Scientist: The surface our nanobody covers is a patch of helices, strands and loops on a YCII-related domain-containing protein from Actinomycetes.

The target sequence is: MRCTLLLYYPEPAPGELTEEQLAEGMRAFDAYATSLEEAGVLRGLEVLHDTHATTSVSGSPGDLRIQEGPFADGEERLGGIVTVEVADLDEAVAWAGRAPAVEWGRIEIRPVATRFVDSQWLGDAPGG

The starting nanobody is: EVQLVESGGGLVQPGGSLRLSCTASGMISSNNIMGWYRQAPGNQRELAATILDDRFPRYADSVKGRFTISRDKNTVYLQMNSLKPEDTAVYYCHLSVPIFPGMTARYWGQGTQVTVSS

Predicted structure:
């Protein structure tokens, strides 16, 4: 079972975090990423820029709307993506609960329906 | 140790131009955001312009069409044209480096004064 963990946080104000807090967080996420890798479940981990670097695109061919910033509602913003391959949802929840940032944000667990790899669509077929 | 060194501020008449520059030292990583924030007396610090790498500029509405941000490696430039008294502020160079999900290291220069006065 492949899942994408979407890590949402309130973005810190400029200067809100001390160097010690950043260093501690780096160590915690390094240990987390290492534990996922050692367990053989890690498939990807990406750290995203703050939302002021986001561009939103909508509309139709020949008439695109291109807007600066995110379009999603809410105060918590997507800050990172962790992709795991686990046995079931219970295992995905356990790994999400170990993430260092669960204390100040939220993690949305999204099962992966399919992937496009080497010119092919891969993934589990829908049941039934 | 990251240091940001700004230059190019000064006194200018309305309608004039200034070019700010800022060089970041002590850092080699890519995929960071540099830019300029400004703070007028009695106001909060606000975004003026940012750029990701050298290709994705962003501007506050108040400066669009008058300011141009550009970047060469670790040096960011802000060309300020058609300056107005409302642009009077201390301009701070800013560097944003994402460290891990939800945590971004932010660095500031000491600021350079821009004064637009007749």
């Amino acid at each position: 079972m492949r899942c994408t963990l979407l890590l949402y946080y309130p973005e810190p104000a400029p200067g809100e975090l001390t160097e010690e807090q950043l260093a501690e967080g780096m160590r915690a996420f390094d240990a987390y990423a290492t534990s996922l890798e050692e367990a053989g479940v890690l498939r990807g981990l990406e750290v995203l820029h703050d939302t002021h670097a986001t561009t939103s695109v909508s509309g139709s061919p020949g008439d695109l709307r291109i807007q600066e910033g995110p379009f999603a509602d809410g105060e918590e913003r997507l800050g990172g993506i962790v992709t795991v391959e686990v046995a079931d949802l219970d295992e995905a929840v356990a790994w999400a609960g170990r993430a260092p940032a669960v204390e100040w944000g939220r993690i949305e667990i999204r099962p992966v329906a399919t992937r496009f790899v080497d010119s092919q669509w891969l993934g589990d077929a829908p049941g039934g | 140790e990251v240091q940001l060194v700004e230059s190019g501020g000064g006194l200018v008449q309305p309608g004039g131009s200034l070019r700010l520059s800022c060089t970041a030292s002590g850092m080699i990583s890519s995929n960071n955001i540099m830019g300029w924030y400004r703070q007028a007396p009695g106001n909060q610090r606000e975004l003026a312009a940012t750029i990701l790498d050298d290709r994705f500029p962003r501007y506050a509405d108040s400066v669009k069409g008058r300011f141009t941000i550009s970047r060469d490696k670790n040096t960011v430039y802000l060309q300020m044209n058609s300056l107005k008294p409302e642009d009077t502020a201390v301009y701070y160079c800013h560097l944003s480096v994402p460290i891990f999900p939800g945590m971004t290291a932010r660095y500031w220069g000491q600021g350079t004064q821009v004064t637009v006065s007749s």

How do they meet?

Colleague: Every structure and outcome here is computed, with no measurements involved. Numbering runs straight along each chain, without an antibody scheme. In the binder's CDR3, F100, P101 and M103 rest against mostly nonpolar target residues, including L22, M26, F29 and V47. CDR1 meets target H49, and R58 in CDR2 hydrogen-bonds to target H52, T54 and T55. Each round alters the template, meaning the best design so far.

Scientist: Does N32->D + A105->L + R106->H make it bind better?

Colleague: No, predicted binding stays about the same, so the template stands. Binder H106 keeps the arginine's contact with target P14 but loses its salt bridge to target D50. Positions 32 and 105 still only graze the target. Elsewhere, binder P101 gains target G79, while binder L52 loses target H49. The salt bridge may be dispensable, or its loss may be offset.

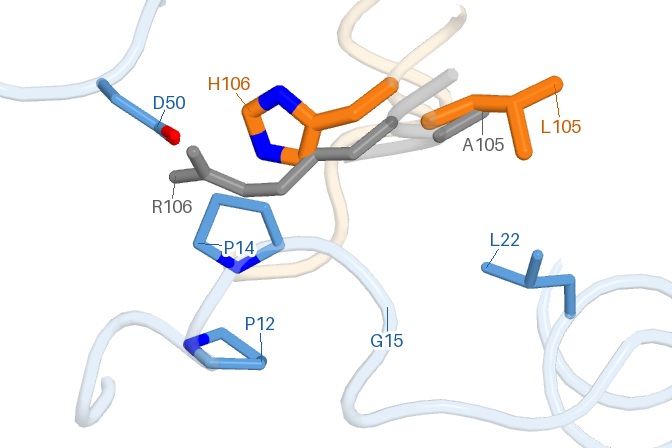
R106->H + A105->L near target P14, L22 and D50, with old side chains gray, new ones orange and target residues blue. Each close-up shows one of several predicted models, with close polar atoms joined by dashes; the text goes by what most predictions agree on, which may be fewer bonds.

Scientist: Is L52->S + G102->F + M103->P bad news for binding?

Colleague: Yes, very bad news in the prediction, which finds no reliable placement. In the template, L52 touches target H49, and M103 lies against target L17, L22 and W104. Serine and proline offer less nonpolar reach, and phenylalanine adds bulk where there was no side chain. Any of these could be responsible.

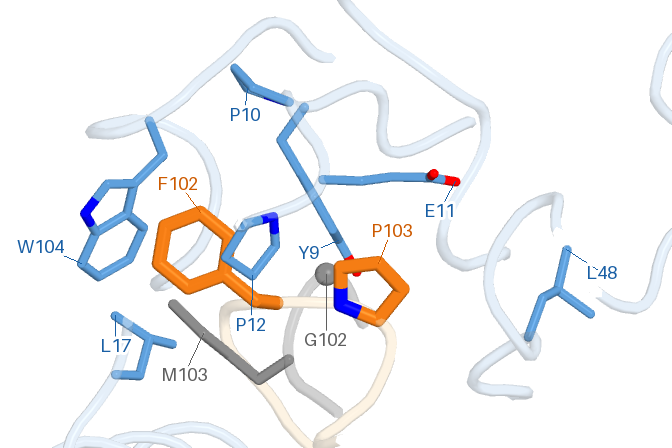
G102->F + M103->P near target Y9, P12, L17 and W104.

Scientist: Give a verdict on I33->Y + T50->D + G102->Y: tighter, looser or the same?

Colleague: Far looser, as modelled, with no convincing complex. Binder I33 originally contacts target H49 and H52, binder T50 has no steady partner, and binder G102 skims target Y9, P12 and G79. Either tyrosine might crowd its site, though the new charge could also matter.

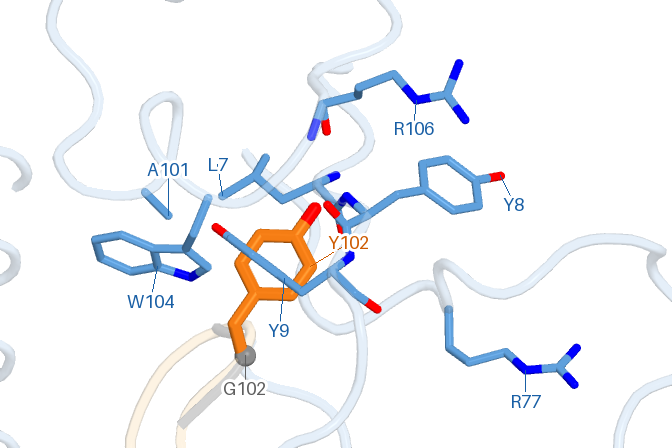
G102->Y laid onto the template's pose, near target L7, Y9 and W104.

Scientist: Verdict on P98->L + T104->N + R106->T?

Colleague: Beneficial by prediction, and this becomes the template. Binder L98 keeps target H49 and also reaches V47, a suitable nonpolar partner. Binder N104 preserves the hydrogen bond to target D50. Binder T106 gives up the salt bridge, stays on target P14 and hydrogen-bonds to the backbone of target G15. Binder M103 also gains target G25 and M26, though some contacts elsewhere go. No single change can take the credit.

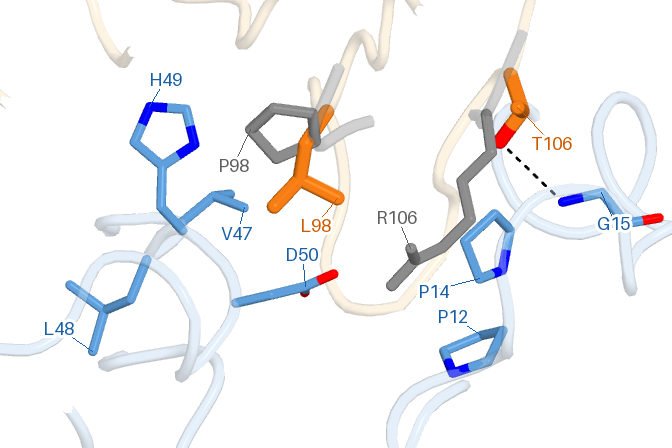
P98->L + R106->T near target P14, G15, V47, H49 and D50.

Scientist: Could G102->M + M103->F boost affinity?

Colleague: No, it is expected to reduce binding sharply, and the binder's position becomes uncertain. The template's G102 now makes a backbone hydrogen bond to target Y9, and a side chain might obstruct that close approach. A rigid ring at 103 may also fit less well than flexible methionine between the target's helical L22 and W104.

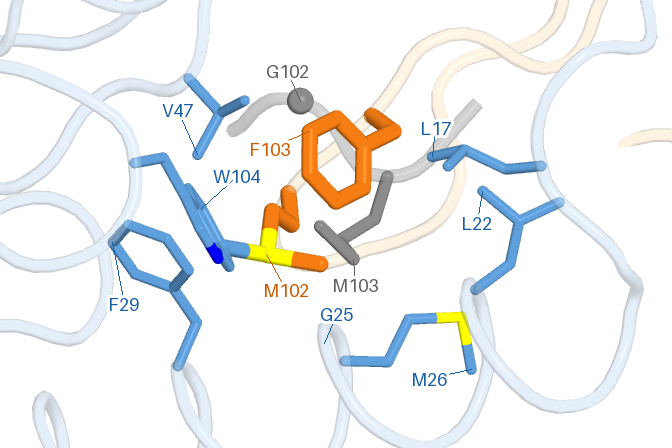
G102->M + M103->F near target L22, M26, F29 and W104.

Scientist: Is T50->S + H94->L + G102->F an upgrade?

Colleague: No, a large predicted downgrade, with no trustworthy pose. Binder T50 both touches and hydrogen-bonds to target H52 in this template; serine keeps the hydroxyl but drops the methyl. Binder H94 only brushes target P14. Every replacement of G102 so far accompanies a large loss, suggesting little room there, although none comes alone.

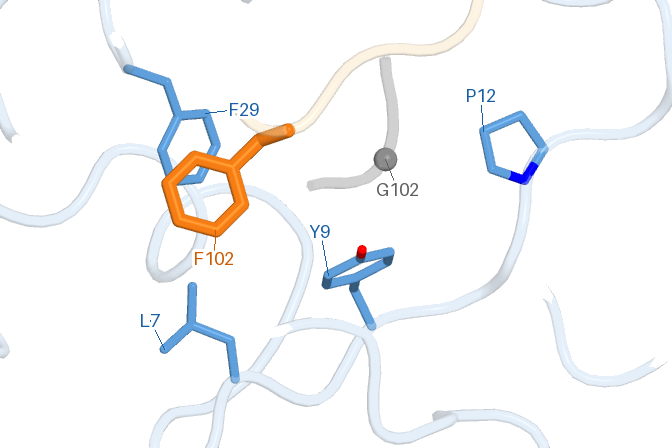
G102->F laid onto the template's pose, near target L7, Y9, P12 and F29.

Scientist: Does P57->T improve binding?

Colleague: No, it is predicted to bind worse. Binder P57 has no steady target contact and the variant cannot be placed reliably, so contacts don't explain this. Proline may help shape this version of CDR2, next to R58.

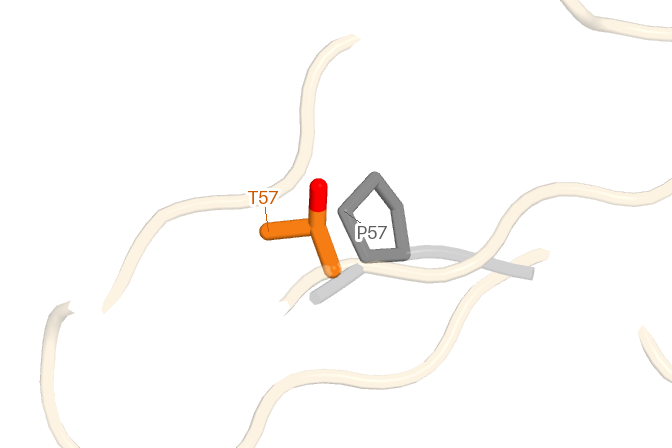
P57->T, with no target residue close enough to draw.

Scientist: Is T106->H bad news?

Colleague: Yes, computed binding falls a long way, leaving no dependable pose. Binder T106 lies against target P14 and G15 and hydrogen-bonds to the G15 backbone. The larger histidine ring may be unable to reproduce that fit in this template.

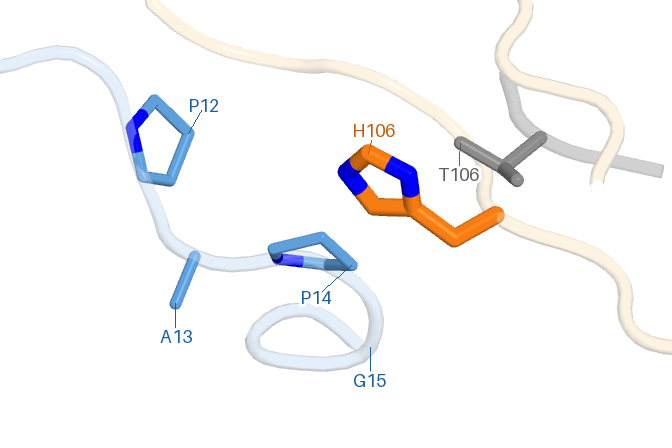
T106->H near target P12, A13, P14 and G15.

Scientist: Tighter, looser or the same for P101->L + M103->R + T106->H?

Colleague: Much looser, by prediction, and no clear arrangement emerges. Binder P101 nestles among target L7, Y9, F29 and V47, where leucine would alter both the fit and the loop's stiffness. Arginine at 103 brings charge to a largely nonpolar site. But T106->H already hurts alone, so the cost of the others is unknown.

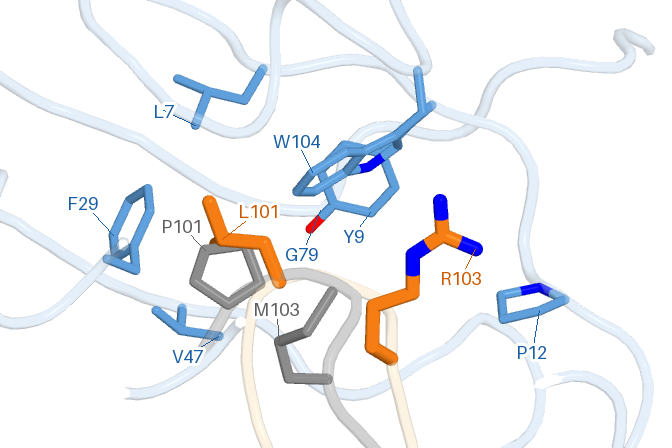
P101->L + M103->R near target L7, Y9, F29, V47 and W104.

Scientist: Your verdict on D53->N + M103->Q + T106->R?

Colleague: Strongly detrimental as modelled, without a credible complex. Binder D53 has no regular partner. Glutamine is about methionine's size, but its amide seems poorly suited to target L17, L22 and W104. Restoring arginine at 106 also removes the hydroxyl beside target G15, so the blame is unresolved.

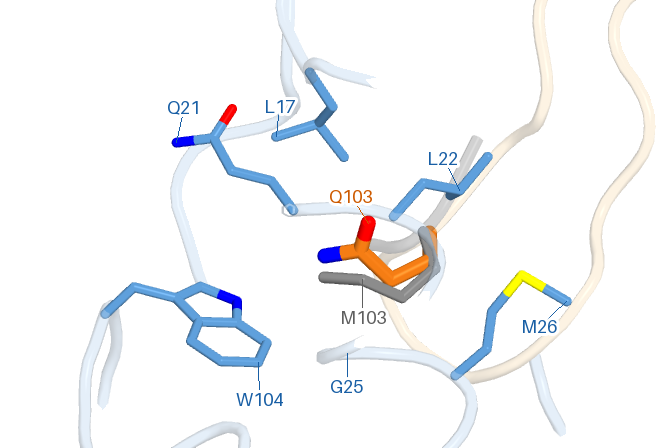
M103->Q laid onto the template's pose, near target L17, L22, M26 and W104.

Scientist: Could A105->L + T106->H raise affinity?

Colleague: Yes, it is expected to boost binding, and both changes enter the template. Where alanine only grazes target L22, binder L105 reaches target M26. Binder H106 keeps target P14 but loses G15. Since histidine alone is harmful, leucine makes the difference, plausibly through its added nonpolar contact. The same pair brings no gain in the first round, where positions 32, 98 and 104 differ, so context seems to matter.

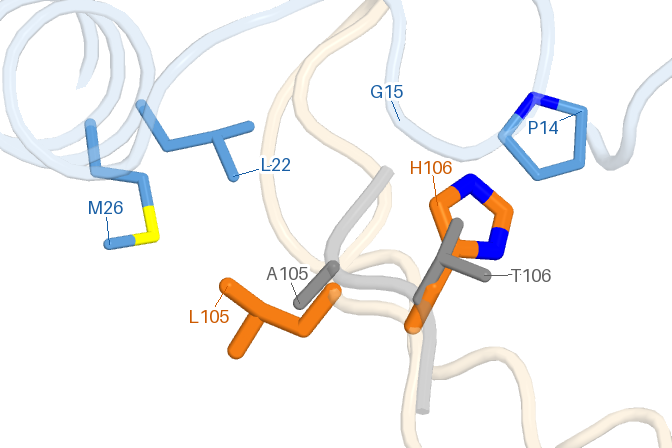
A105->L + T106->H near target P14, G15, L22 and M26.

Scientist: Is D53->N alone an upgrade?

Colleague: Yes, a predicted upgrade, and it is carried forward. Neither side chain makes steady contact with the target, so contacts offer no explanation. Removing a negative charge might affect CDR2's shape or longer-range electrostatics.

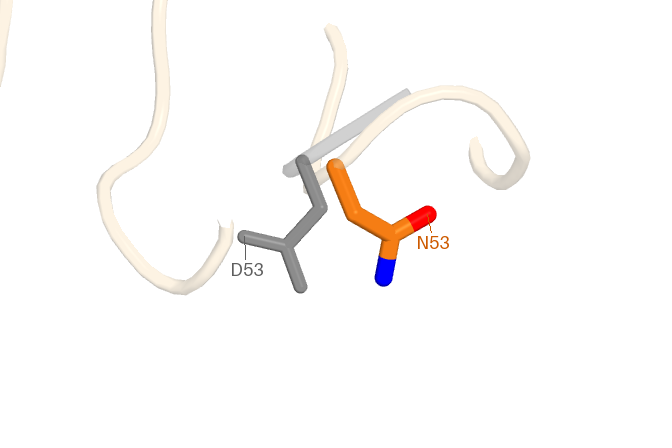
D53->N, with no target residue near enough to show.

Scientist: Does L98->I + P101->V make it bind better?

Colleague: No, modelled binding is far worse, and the pose is unresolved. Binder L98 and P101 both lean on target V47, with P101 also against target L7, Y9 and F29. The replacements remain nonpolar but branch next to the backbone, which suggests that shape matters here as well as hydrophobicity.

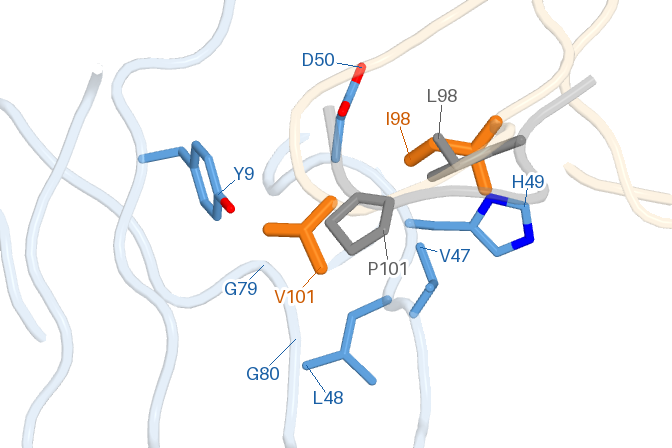
L98->I + P101->V near target Y9, V47 and H49.

Scientist: Is L98->P + F100->M + M103->F bad news?

Colleague: Yes, the predicted loss is large. Binder P98 touches target H49 instead of V47. Binder M100 keeps the phenylalanine's partners, target M26, F29 and D30. Binder F103 trades target M26 for F29, and binder L105 loses M26 too, although binder I99 picks it up. The contacts are largely rearranged, so a poorer fit is plausible, but they don't single out a cause.

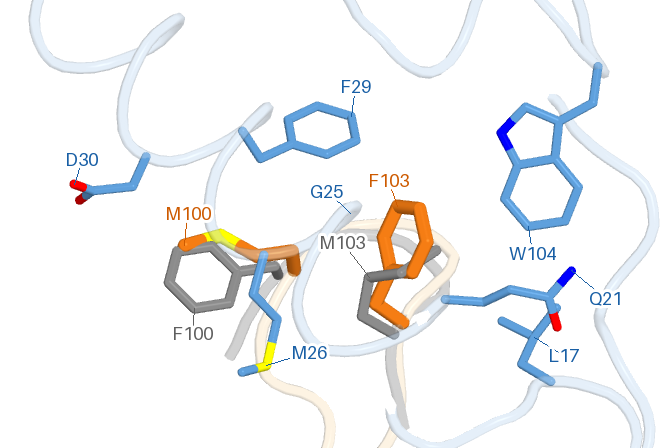
F100->M + M103->F near target L17, M26, F29, D30 and W104.

Scientist: And N31->T + L98->R + P101->V: tighter, looser or the same?

Colleague: Far looser in the prediction, with no settled placement. Binder N31 has a backbone hydrogen bond to target H49, which threonine could in principle keep. Likelier problems are a charge beside target V47 and the loss of the proline ring at binder position 101.

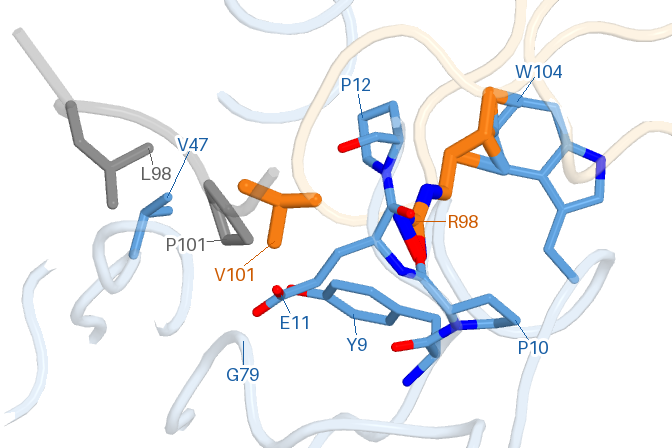
L98->R + P101->V near target Y9, P12, V47 and W104.

Scientist: Verdict on I33->F + P101->K?

Colleague: Heavily detrimental, as computed, and the complex is uncertain. Binder I33 rests on target H49, where phenylalanine may be too bulky. Lysine would put a long, charged chain into the proline's nonpolar site by target L7, F29 and V47.

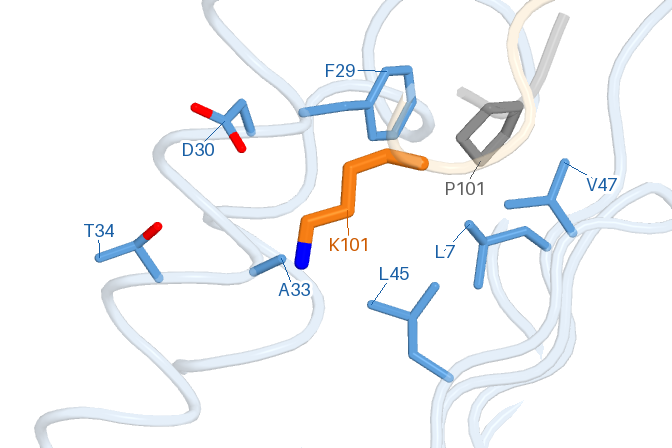
P101->K laid onto the template's pose, near target L7, F29, D30 and V47.

Scientist: Could R55->S + F56->V + P57->T strengthen binding?

Colleague: Yes, it is predicted to, and all three changes are kept. Binder position 55 still lacks a steady partner, V56 newly skims target A53, and T57 grazes target E68 as the proline does. Such faint contacts hardly explain the gain. P57->T alone hurts an earlier template, so its effect may depend on its neighbours, or the other changes may outweigh it.

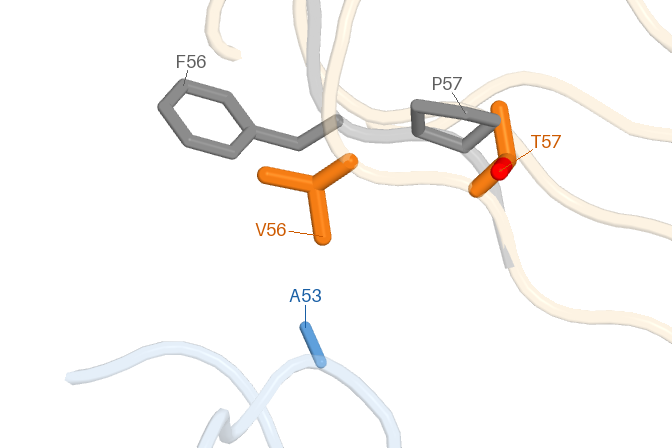
F56->V + P57->T near target A53.

Scientist: Which design comes out best overall?

Colleague: That latest template, which is predicted to bind far better than the start and has a confidently modelled interface. It carries D53->N + R55->S + F56->V + P57->T + P98->L + T104->N + A105->L + R106->H.

Its sequence is: EVQLVESGGGLVQPGGSLRLSCTASGMISSNNIMGWYRQAPGNQRELAATILNDSVTRYADSVKGRFTISRDKNTVYLQMNSLKPEDTAVYYCHLSVLIFPGMNLHYWGQGTQVTVSS

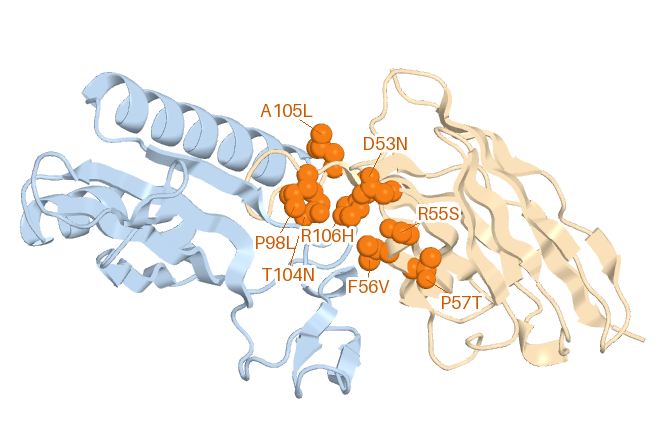
The whole final complex, with the target pale blue, the binder pale orange and side chains that differ from the start as orange spheres.

Scientist: So what does this target want from a binder?

Colleague: The predictions favor a closely fitted, nonpolar CDR3. That means leucine at 98 on target V47, phenylalanine at 100 on target M26 and F29, and proline at 101 among target Y9, F29 and V47. They favor glycine at 102, with its backbone bonded to target Y9, flexible methionine at 103 against target L17, L22 and W104, and leucine at 105 on target M26. Histidine at 106, on target P14, is favored only alongside that leucine.

Around this core, binder N31, T50 and R58 supply hydrogen bonds along the target stretch from H49 to T55, and binder K64 forms a salt bridge with target E68, though none is tested alone. Neutral asparagine is preferred to aspartate at binder position 53.

The predictions argue against adding a side chain at 102, replacing P101, or putting rings, polar groups or charge at 103, with the caution that all of these come in combined changes. Judge neighbouring positions together, because a change that hurts alone can belong to a better combination.